# Side-chain requirements at the interface between a minibinder and HmoA

## The starting design

The starting design is an 83-residue minibinder modelled against the heme-degrading monooxygenase HmoA. All structures and binding outcomes described here are computational predictions, and none has been measured.

Target sequence: MVTVGMYYDVIPEKTTLFTAKFQEVIELMKTIEGHKSSFLYQRVDDPHSFAVLSEWSDQQAFLDFIRSDTFRQVTTWGREQILRSMPKHKIYPRSEDLGRPS

Starting binder sequence: SNGYYKVSLADFLKEVEKRTKGLSDKEKAKVIIELFKETFRKIGVTDKEVDEIVKDHGVENDAEKVLDVVRIQFFFFAIAFVD

Predicted complex (target, then binder):
């Protein structure tokens, strides 16, 4: 089991748009093989900072999703940006079995 | 960032196929990284930030793994943009 953490810094005026978009994405993800859960977390002392923690059965299930035709069809950038900075991600555990080249 | 952006992963992958036809895996990875930079400049991502992401994941010489990093970044930004 792996967790994918996604970290977002949302424009203050766009917080409602972001949470509404997340709800759309989570409904889609409920149908994806190997996806176990996704939860949105909001930082108490900076309520425009969010983390999305998604649990997957394994790393391959996550890779299969991001390589899928369904994923390709839904990953289109819209017209209005709602972030202040580039999102960051981490995968947990970092890996028991990753052959890291460097 | 200025104005509206419409960039799709499907269009990105089509351009990769076009630009990498007949290239070695290392050469494909280089071309994919350059297209990654071209595409993400449109939303204010610097070339240095792209280089750092690719290096941090250790994928700069593996075309398919570089594409996975790109796919992940498209997913993150799919939430970040509203039509």

The binder lays its fourth helix across a largely hydrophobic surface. Its Ile72 meets target Phe62, Ile66 and His89, its Phe75 lies among target Met6, Val25, Met29, Phe65 and Phe71, and its Phe76 and Phe77 both reach target Pro87. Backbone hydrogen bonds join the binder's N-terminal region to target Thr75 and Trp77, and its C-terminal loop to target Glu80 and Ile82.

Each variant is made from and compared with the reference, meaning the best design so far. Target residues are labelled as such, and all others belong to the binder.

## The third and fourth helices and the strand

As a variant of the starting design, D56E with I72Q and F74D is predicted to be a far weaker binder. No reliable complex emerges. Ile72 had rested against target Phe62, Ile66 and His89, and Phe74 against target Trp77, so polar replacements plausibly spoil hydrophobic packing. Asp56 had no consistent partner.

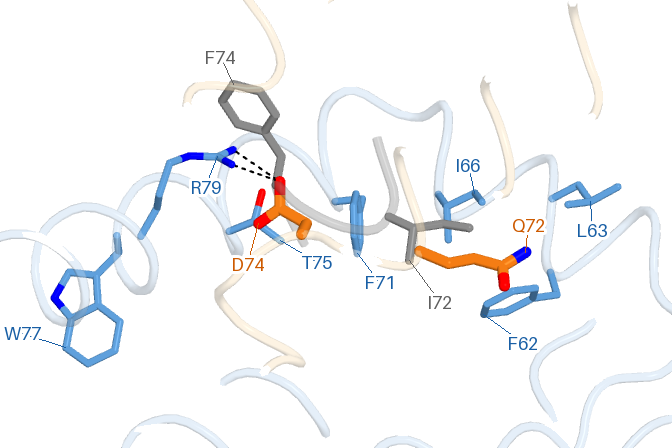
I72Q and F74D near target Phe62, Ile66 and Trp77, with old side chains in gray, new ones in orange and target residues in blue. In every panel, a dashed line is a polar contact in that particular model; some don't hold up in repeat predictions, and the text doesn't count them.

Assessed with D56E alone, the binder is predicted to perform like the reference. The longer acid on the third helix only grazes target Lys88 and Lys90. This points to I72Q, F74D or both as the source of the preceding loss.

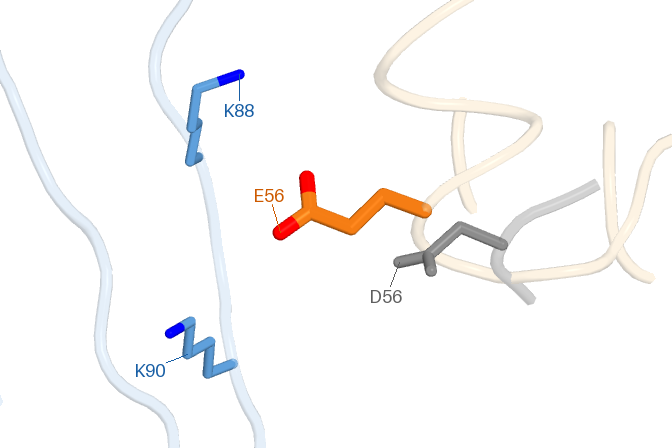
D56E beside target Lys88 and Lys90.

Carrying R71L, the design is expected to bind like the reference. Leucine retains the fourth helix's contact with target Ile66 and removes a positive charge near target Arg67. Contacts elsewhere with target Trp77 and Arg72 disappear, perhaps offsetting any electrostatic relief.

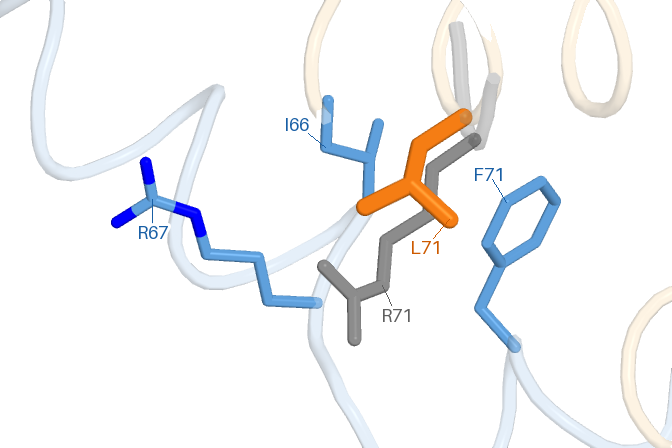
R71L with target Ile66, Arg67 and Phe71.

The Q73H variant is predicted to be an equally effective binder. Gln73, also on the fourth helix, rests against target Met86, whereas histidine only skims target Met86 and His89. Ile72 also loses target His89, so modest loosening here appears tolerable.

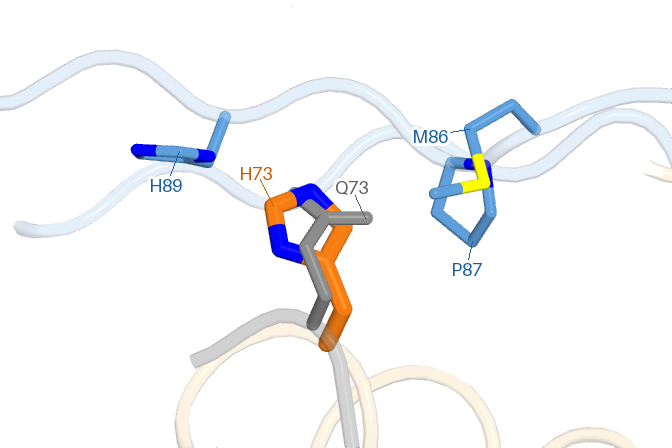
Q73H near target Met86, Pro87 and His89.

With K6N, the binder's computed performance matches the reference. This strand position gives up only a marginal contact with target Trp77, and asparagine finds no lasting partner.

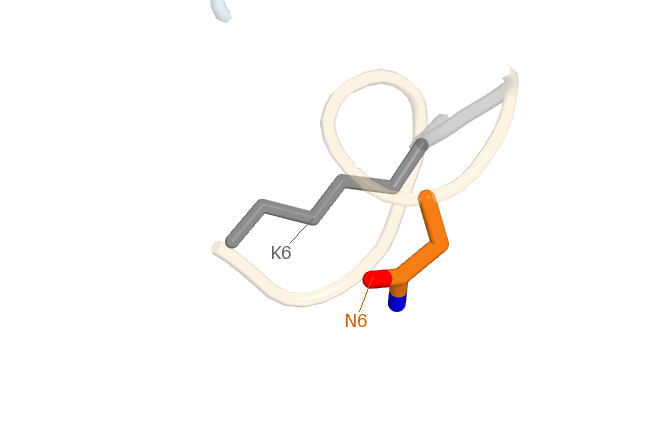
K6N, with the old binder superimposed on the new pose.

Carrying R71K, F75N and I79V, the design is predicted to bind far worse, and its placement on the target becomes uncertain. Lysine preserves the charge at position 71, while valine shortens a side chain that reached target Phe18 and Val25. Putting a small amide into the hydrophobic surroundings of Phe75 is the likeliest cause, although its effect is not isolated.

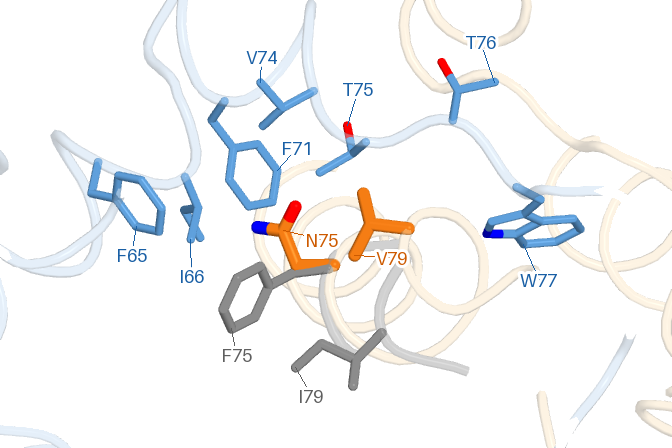
F75N and I79V overlaid on the earlier pose, near target Phe65, Ile66, Phe71 and Trp77.

The F77Y variant is predicted to be a stronger binder and becomes the reference. The ring stays against target Trp77 and Pro87 and exchanges target Met86 for target Leu83, while Phe75 loses target Met6. A ring with a polar tip may suit this loop-lined site, but no new hydrogen bond appears to account for the gain.

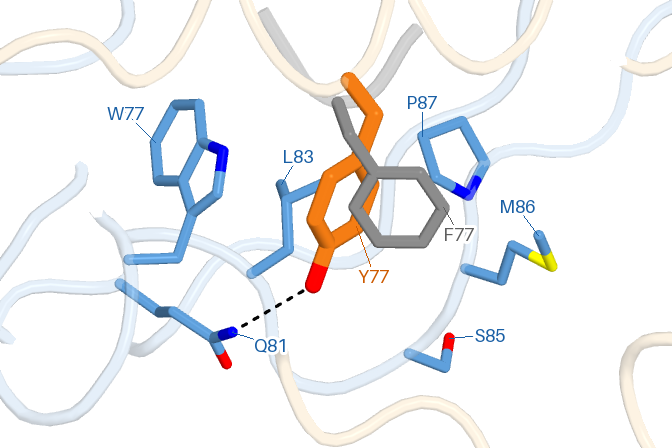
F77Y among target Trp77, Leu83, Met86 and Pro87.

Assessed with F74Y, the binder is expected to perform like the new reference. Phe74, by now only brushing target Phe71, gives way to a tyrosine that meets target Thr75 and Trp77 and forms a backbone hydrogen bond with the latter. The loss of the hydrogen bond from His57 to target His89 may cancel the benefit.

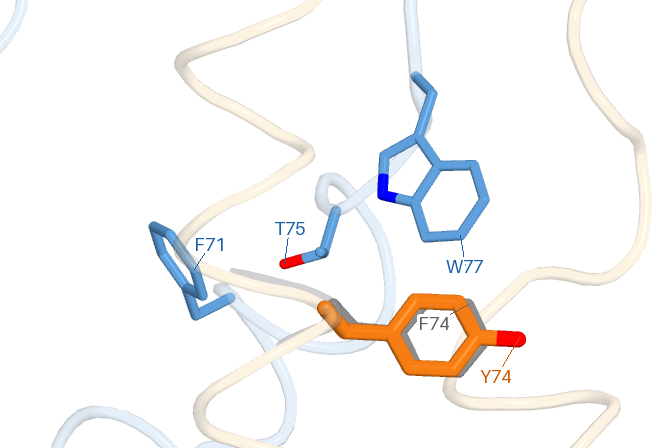
F74Y with target Phe71, Thr75 and Trp77.

## The terminal segments and the adjoining helix

Carrying Y5L, F75N and A78E, the design is predicted to bind far worse, with no dependable bound arrangement. In the reference, Tyr5 lightly touches target Thr76 and Trp77, Phe75 engages target Phe65 and Phe71, and Ala78 sits against target Thr75. F75N again falls under suspicion, although a charged glutamate may also fit poorly in the space of an alanine.

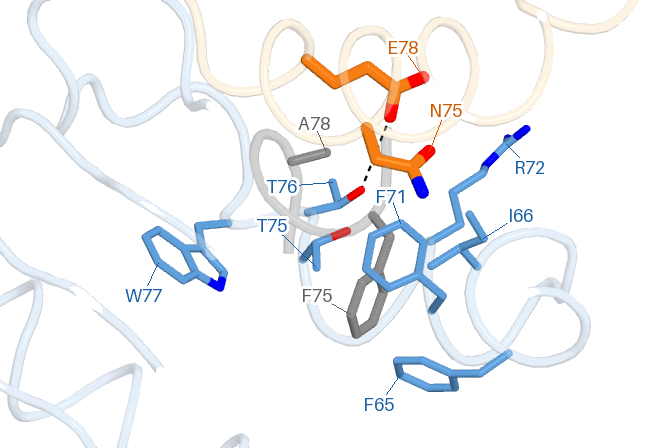
F75N and A78E near target Phe65, Phe71 and Thr75.

As a variant of the reference, Y4D is modelled as an equally effective binder. This N-terminal loop position trades packing against target Arg79 for a salt bridge to it. Elsewhere, Glu64 pairs with target Arg67 and Phe75 regains target Met6, but His57 loses its hydrogen bond to target His89. The exchanges appear to balance.

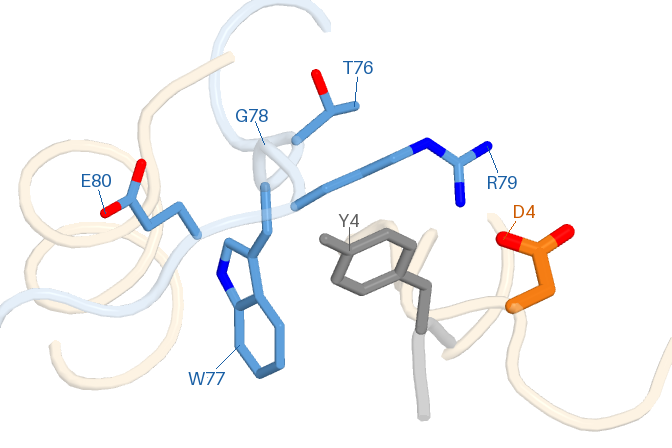
Y4D beside target Trp77, Gly78 and Arg79.

With A80D, the binder's predicted performance is also level with the reference. Alanine in the C-terminal loop scarcely reaches target Ile82, whereas aspartate contacts target Gln81 and Ile82 and hydrogen-bonds to the latter's backbone. Further contacts form elsewhere as the bond between His57 and target His89 is lost. The cost of desolvating a carboxylate may absorb the gains.

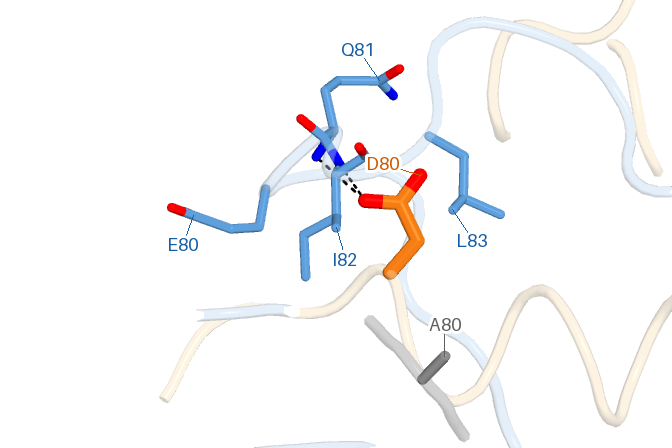
A80D near target Gln81, Ile82 and Leu83, with the old binder superimposed on the new pose.

## The middle of the fourth helix and its surroundings

Carrying F75D, the design is predicted to bind far worse and cannot be placed reliably on the target. The ring that lay against target Phe65 and Phe71 becomes a short carboxylate, which is presumably costly to bury among aromatic groups. This single mutation also strengthens the case against F75N in the earlier combinations.

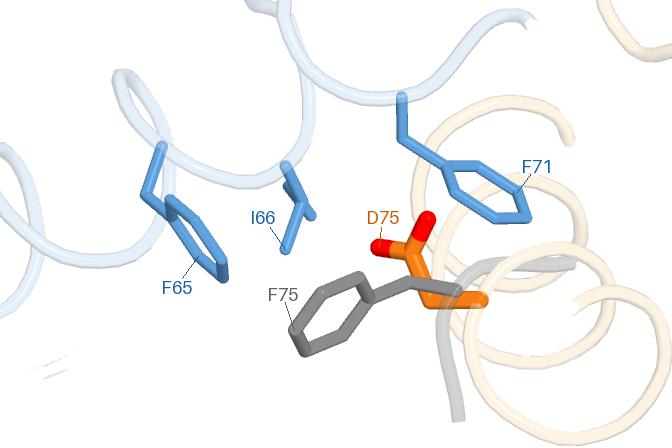
F75D overlaid on the earlier pose, with target Phe65, Ile66 and Phe71.

The F76Q variant is predicted to be a far stronger binder and is carried forward with F77Y. Glutamine keeps the ring's contacts with target Met6 and Tyr8, adds target Pro87, and hydrogen-bonds to the backbone of target Lys88. Elsewhere, Glu64 pairs with target Arg67, Phe75 reaches target Met6, and Phe81 gains a backbone hydrogen bond with target Lys21. A slender, flexible side chain probably fits this site better than a rigid ring.

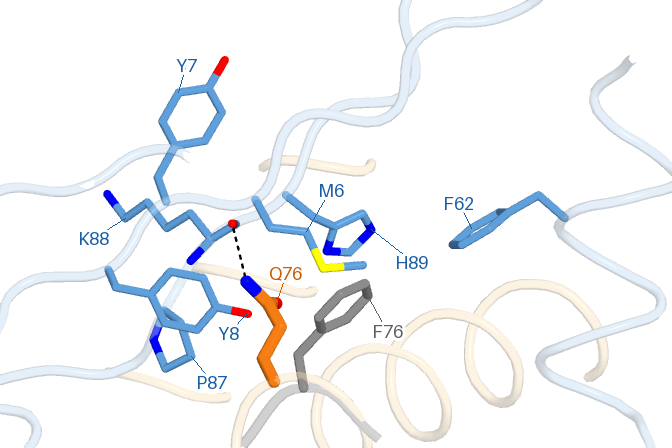
F76Q among target Met6, Tyr8, Pro87 and Lys88.

Assessed with S8V, E64K and V69G, the binder is predicted to underperform the reference. Position 8 on the strand stays in marginal contact with the target. Lys64 replaces a salt bridge to target Arg67 with a nearby like charge, and Gly69 gives up contact with target His89 and may loosen the fourth helix. Tyr4 and Phe81 also lose interactions. Either helix mutation could be responsible, but the three effects cannot be separated.

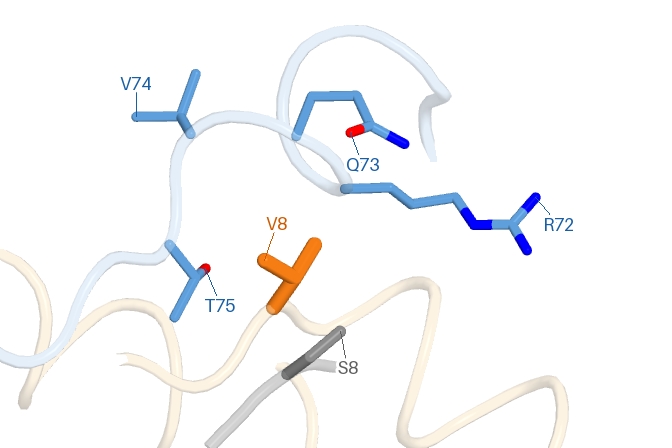
S8V beside target Arg72, Gln73, Val74 and Thr75.

Carrying F75L, Q76M and D83N, the design is predicted to bind better, and all three mutations enter the reference. Leu75 keeps target Met6, Phe65 and Phe71 while exchanging target Met29 for target Phe62, so an aromatic ring is not required here. Met76 gives up the hydrogen bond to target Lys88 but extends its packing to target Lys88 and His89 and makes a backbone hydrogen bond with target Tyr8. The terminal Asn83 lies against target Trp77, as aspartate did. This variant alone cannot apportion the gain.

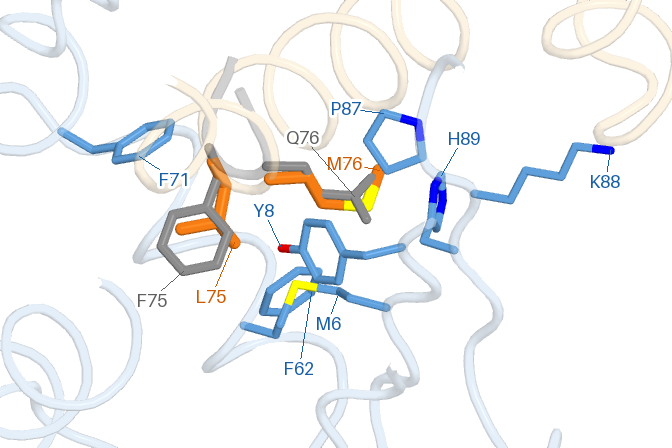
Q76M and F75L with target Met6, Tyr8, Phe62, Phe71 and His89.

The variant combining I43A, E49F and M76W is predicted to be a far weaker binder. On the second helix, position 43 trades a backbone hydrogen bond with target Gln81 for contact with target Trp77. On the third, Phe49 loses the packing and hydrogen bond that glutamate made with target Met86. Trp76 keeps most of methionine's neighbors but loses target Tyr8. The binder shifts and its N-terminal backbone pairing changes register, which could reflect the bulky indole, the lost anchors or both.

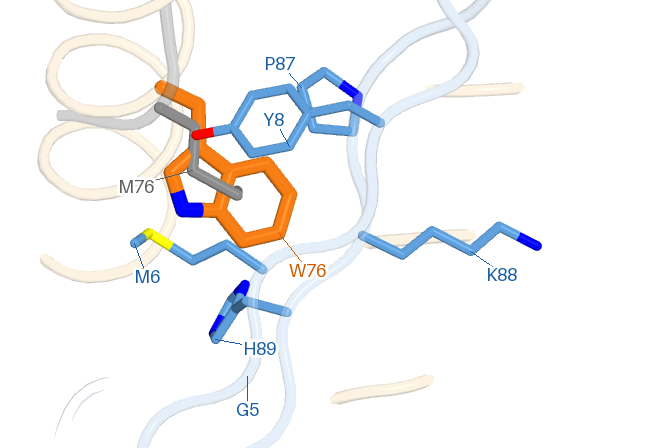
M76W near target Met6, Tyr8, Pro87 and His89.

## The first and fourth helices

With K14Y, the binder is expected to perform like the reference. Lysine and tyrosine alike make only glancing contact with target Arg72, suggesting that this first-helix position is peripheral.

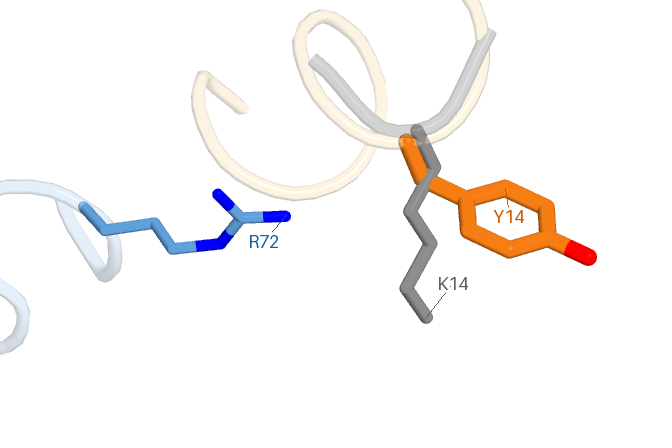
K14Y beside target Arg72.

Carrying M76Q, the design is predicted to bind worse than the reference. Glutamine restores the hydrogen bond to the backbone of target Lys88, but forfeits packing with target Lys88 and His89 and the backbone bond with target Tyr8. Tyr4, Lys6 and Ile79 also lose contacts. This reversion isolates position 76 and suggests that methionine's broader nonpolar contact outweighs the amide's hydrogen bond.

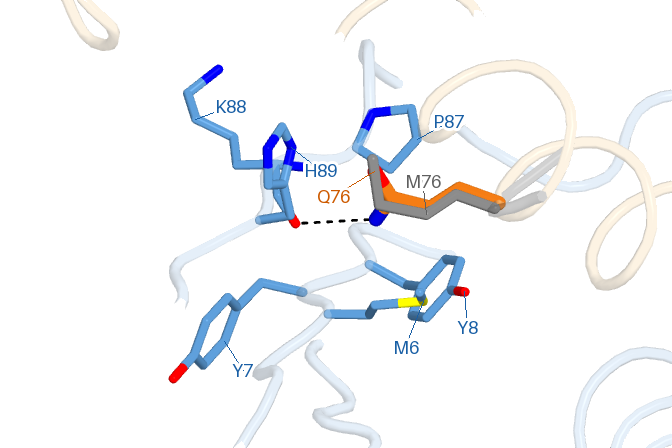
M76Q among target Met6, Tyr8, Lys88 and His89.

As a variant of the reference, D68W is predicted to be a weaker binder. Tryptophan keeps target Ile66 and adds target Leu63, but removes the fourth helix's salt bridge from position 68 to target Arg67. Although Val7 and Leu9 also gain contacts, the charge pair appears to be worth more than the added surface.

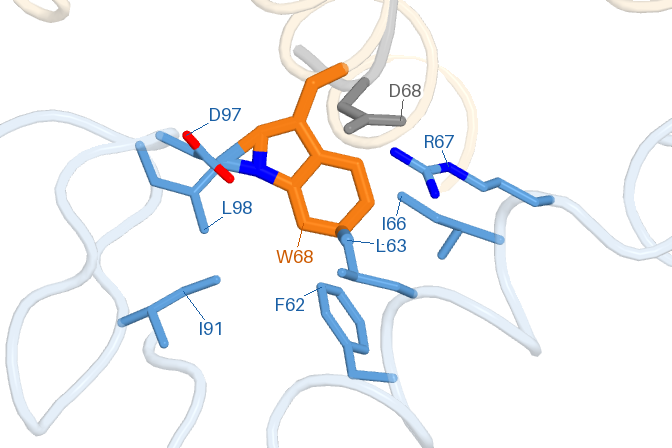
D68W with target Leu63, Ile66 and Arg67.

## The interface as a whole

The best design overall carries F75L, F76M, F77Y and D83N relative to the start. It is predicted to bind far better than the starting design, and its interface is modelled with confidence.

Final binder sequence: SNGYYKVSLADFLKEVEKRTKGLSDKEKAKVIIELFKETFRKIGVTDKEVDEIVKDHGVENDAEKVLDVVRIQFLMYAIAFVN

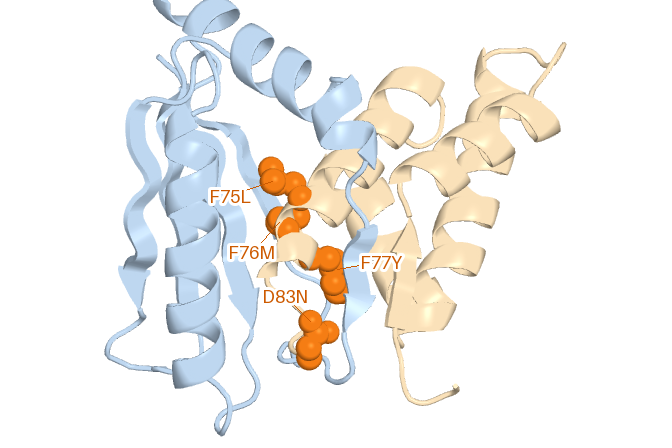
The final complex, with the target in pale blue, the binder in pale orange and side chains that differ from the start as orange spheres.

The predictions favor an interface carried by the fourth helix and flanked by backbone pairing at both ends of the binder chain. Position 75 calls for a hydrophobic side chain, leucine or phenylalanine, against target Phe65 and Phe71. Position 76 prefers a flexible, unbranched one between target Met6, Tyr8 and Pro87, with methionine ahead of glutamine and glutamine well ahead of phenylalanine. At position 77, tyrosine is preferred to phenylalanine. An acid facing target Arg67 is favored at position 68, and combined mutations tentatively support an acid at 64 and large, mainly nonpolar residues at 72 and 74.

The predictions argue most clearly against aspartate at position 75, and probably against other small polar residues there. With less certainty, they also disfavor tryptophan at 76, lysine at 64 and glycine at 69. The single mutations tried at peripheral positions 4, 6, 14, 56 and 80 leave predicted binding about the same, even when they add contacts.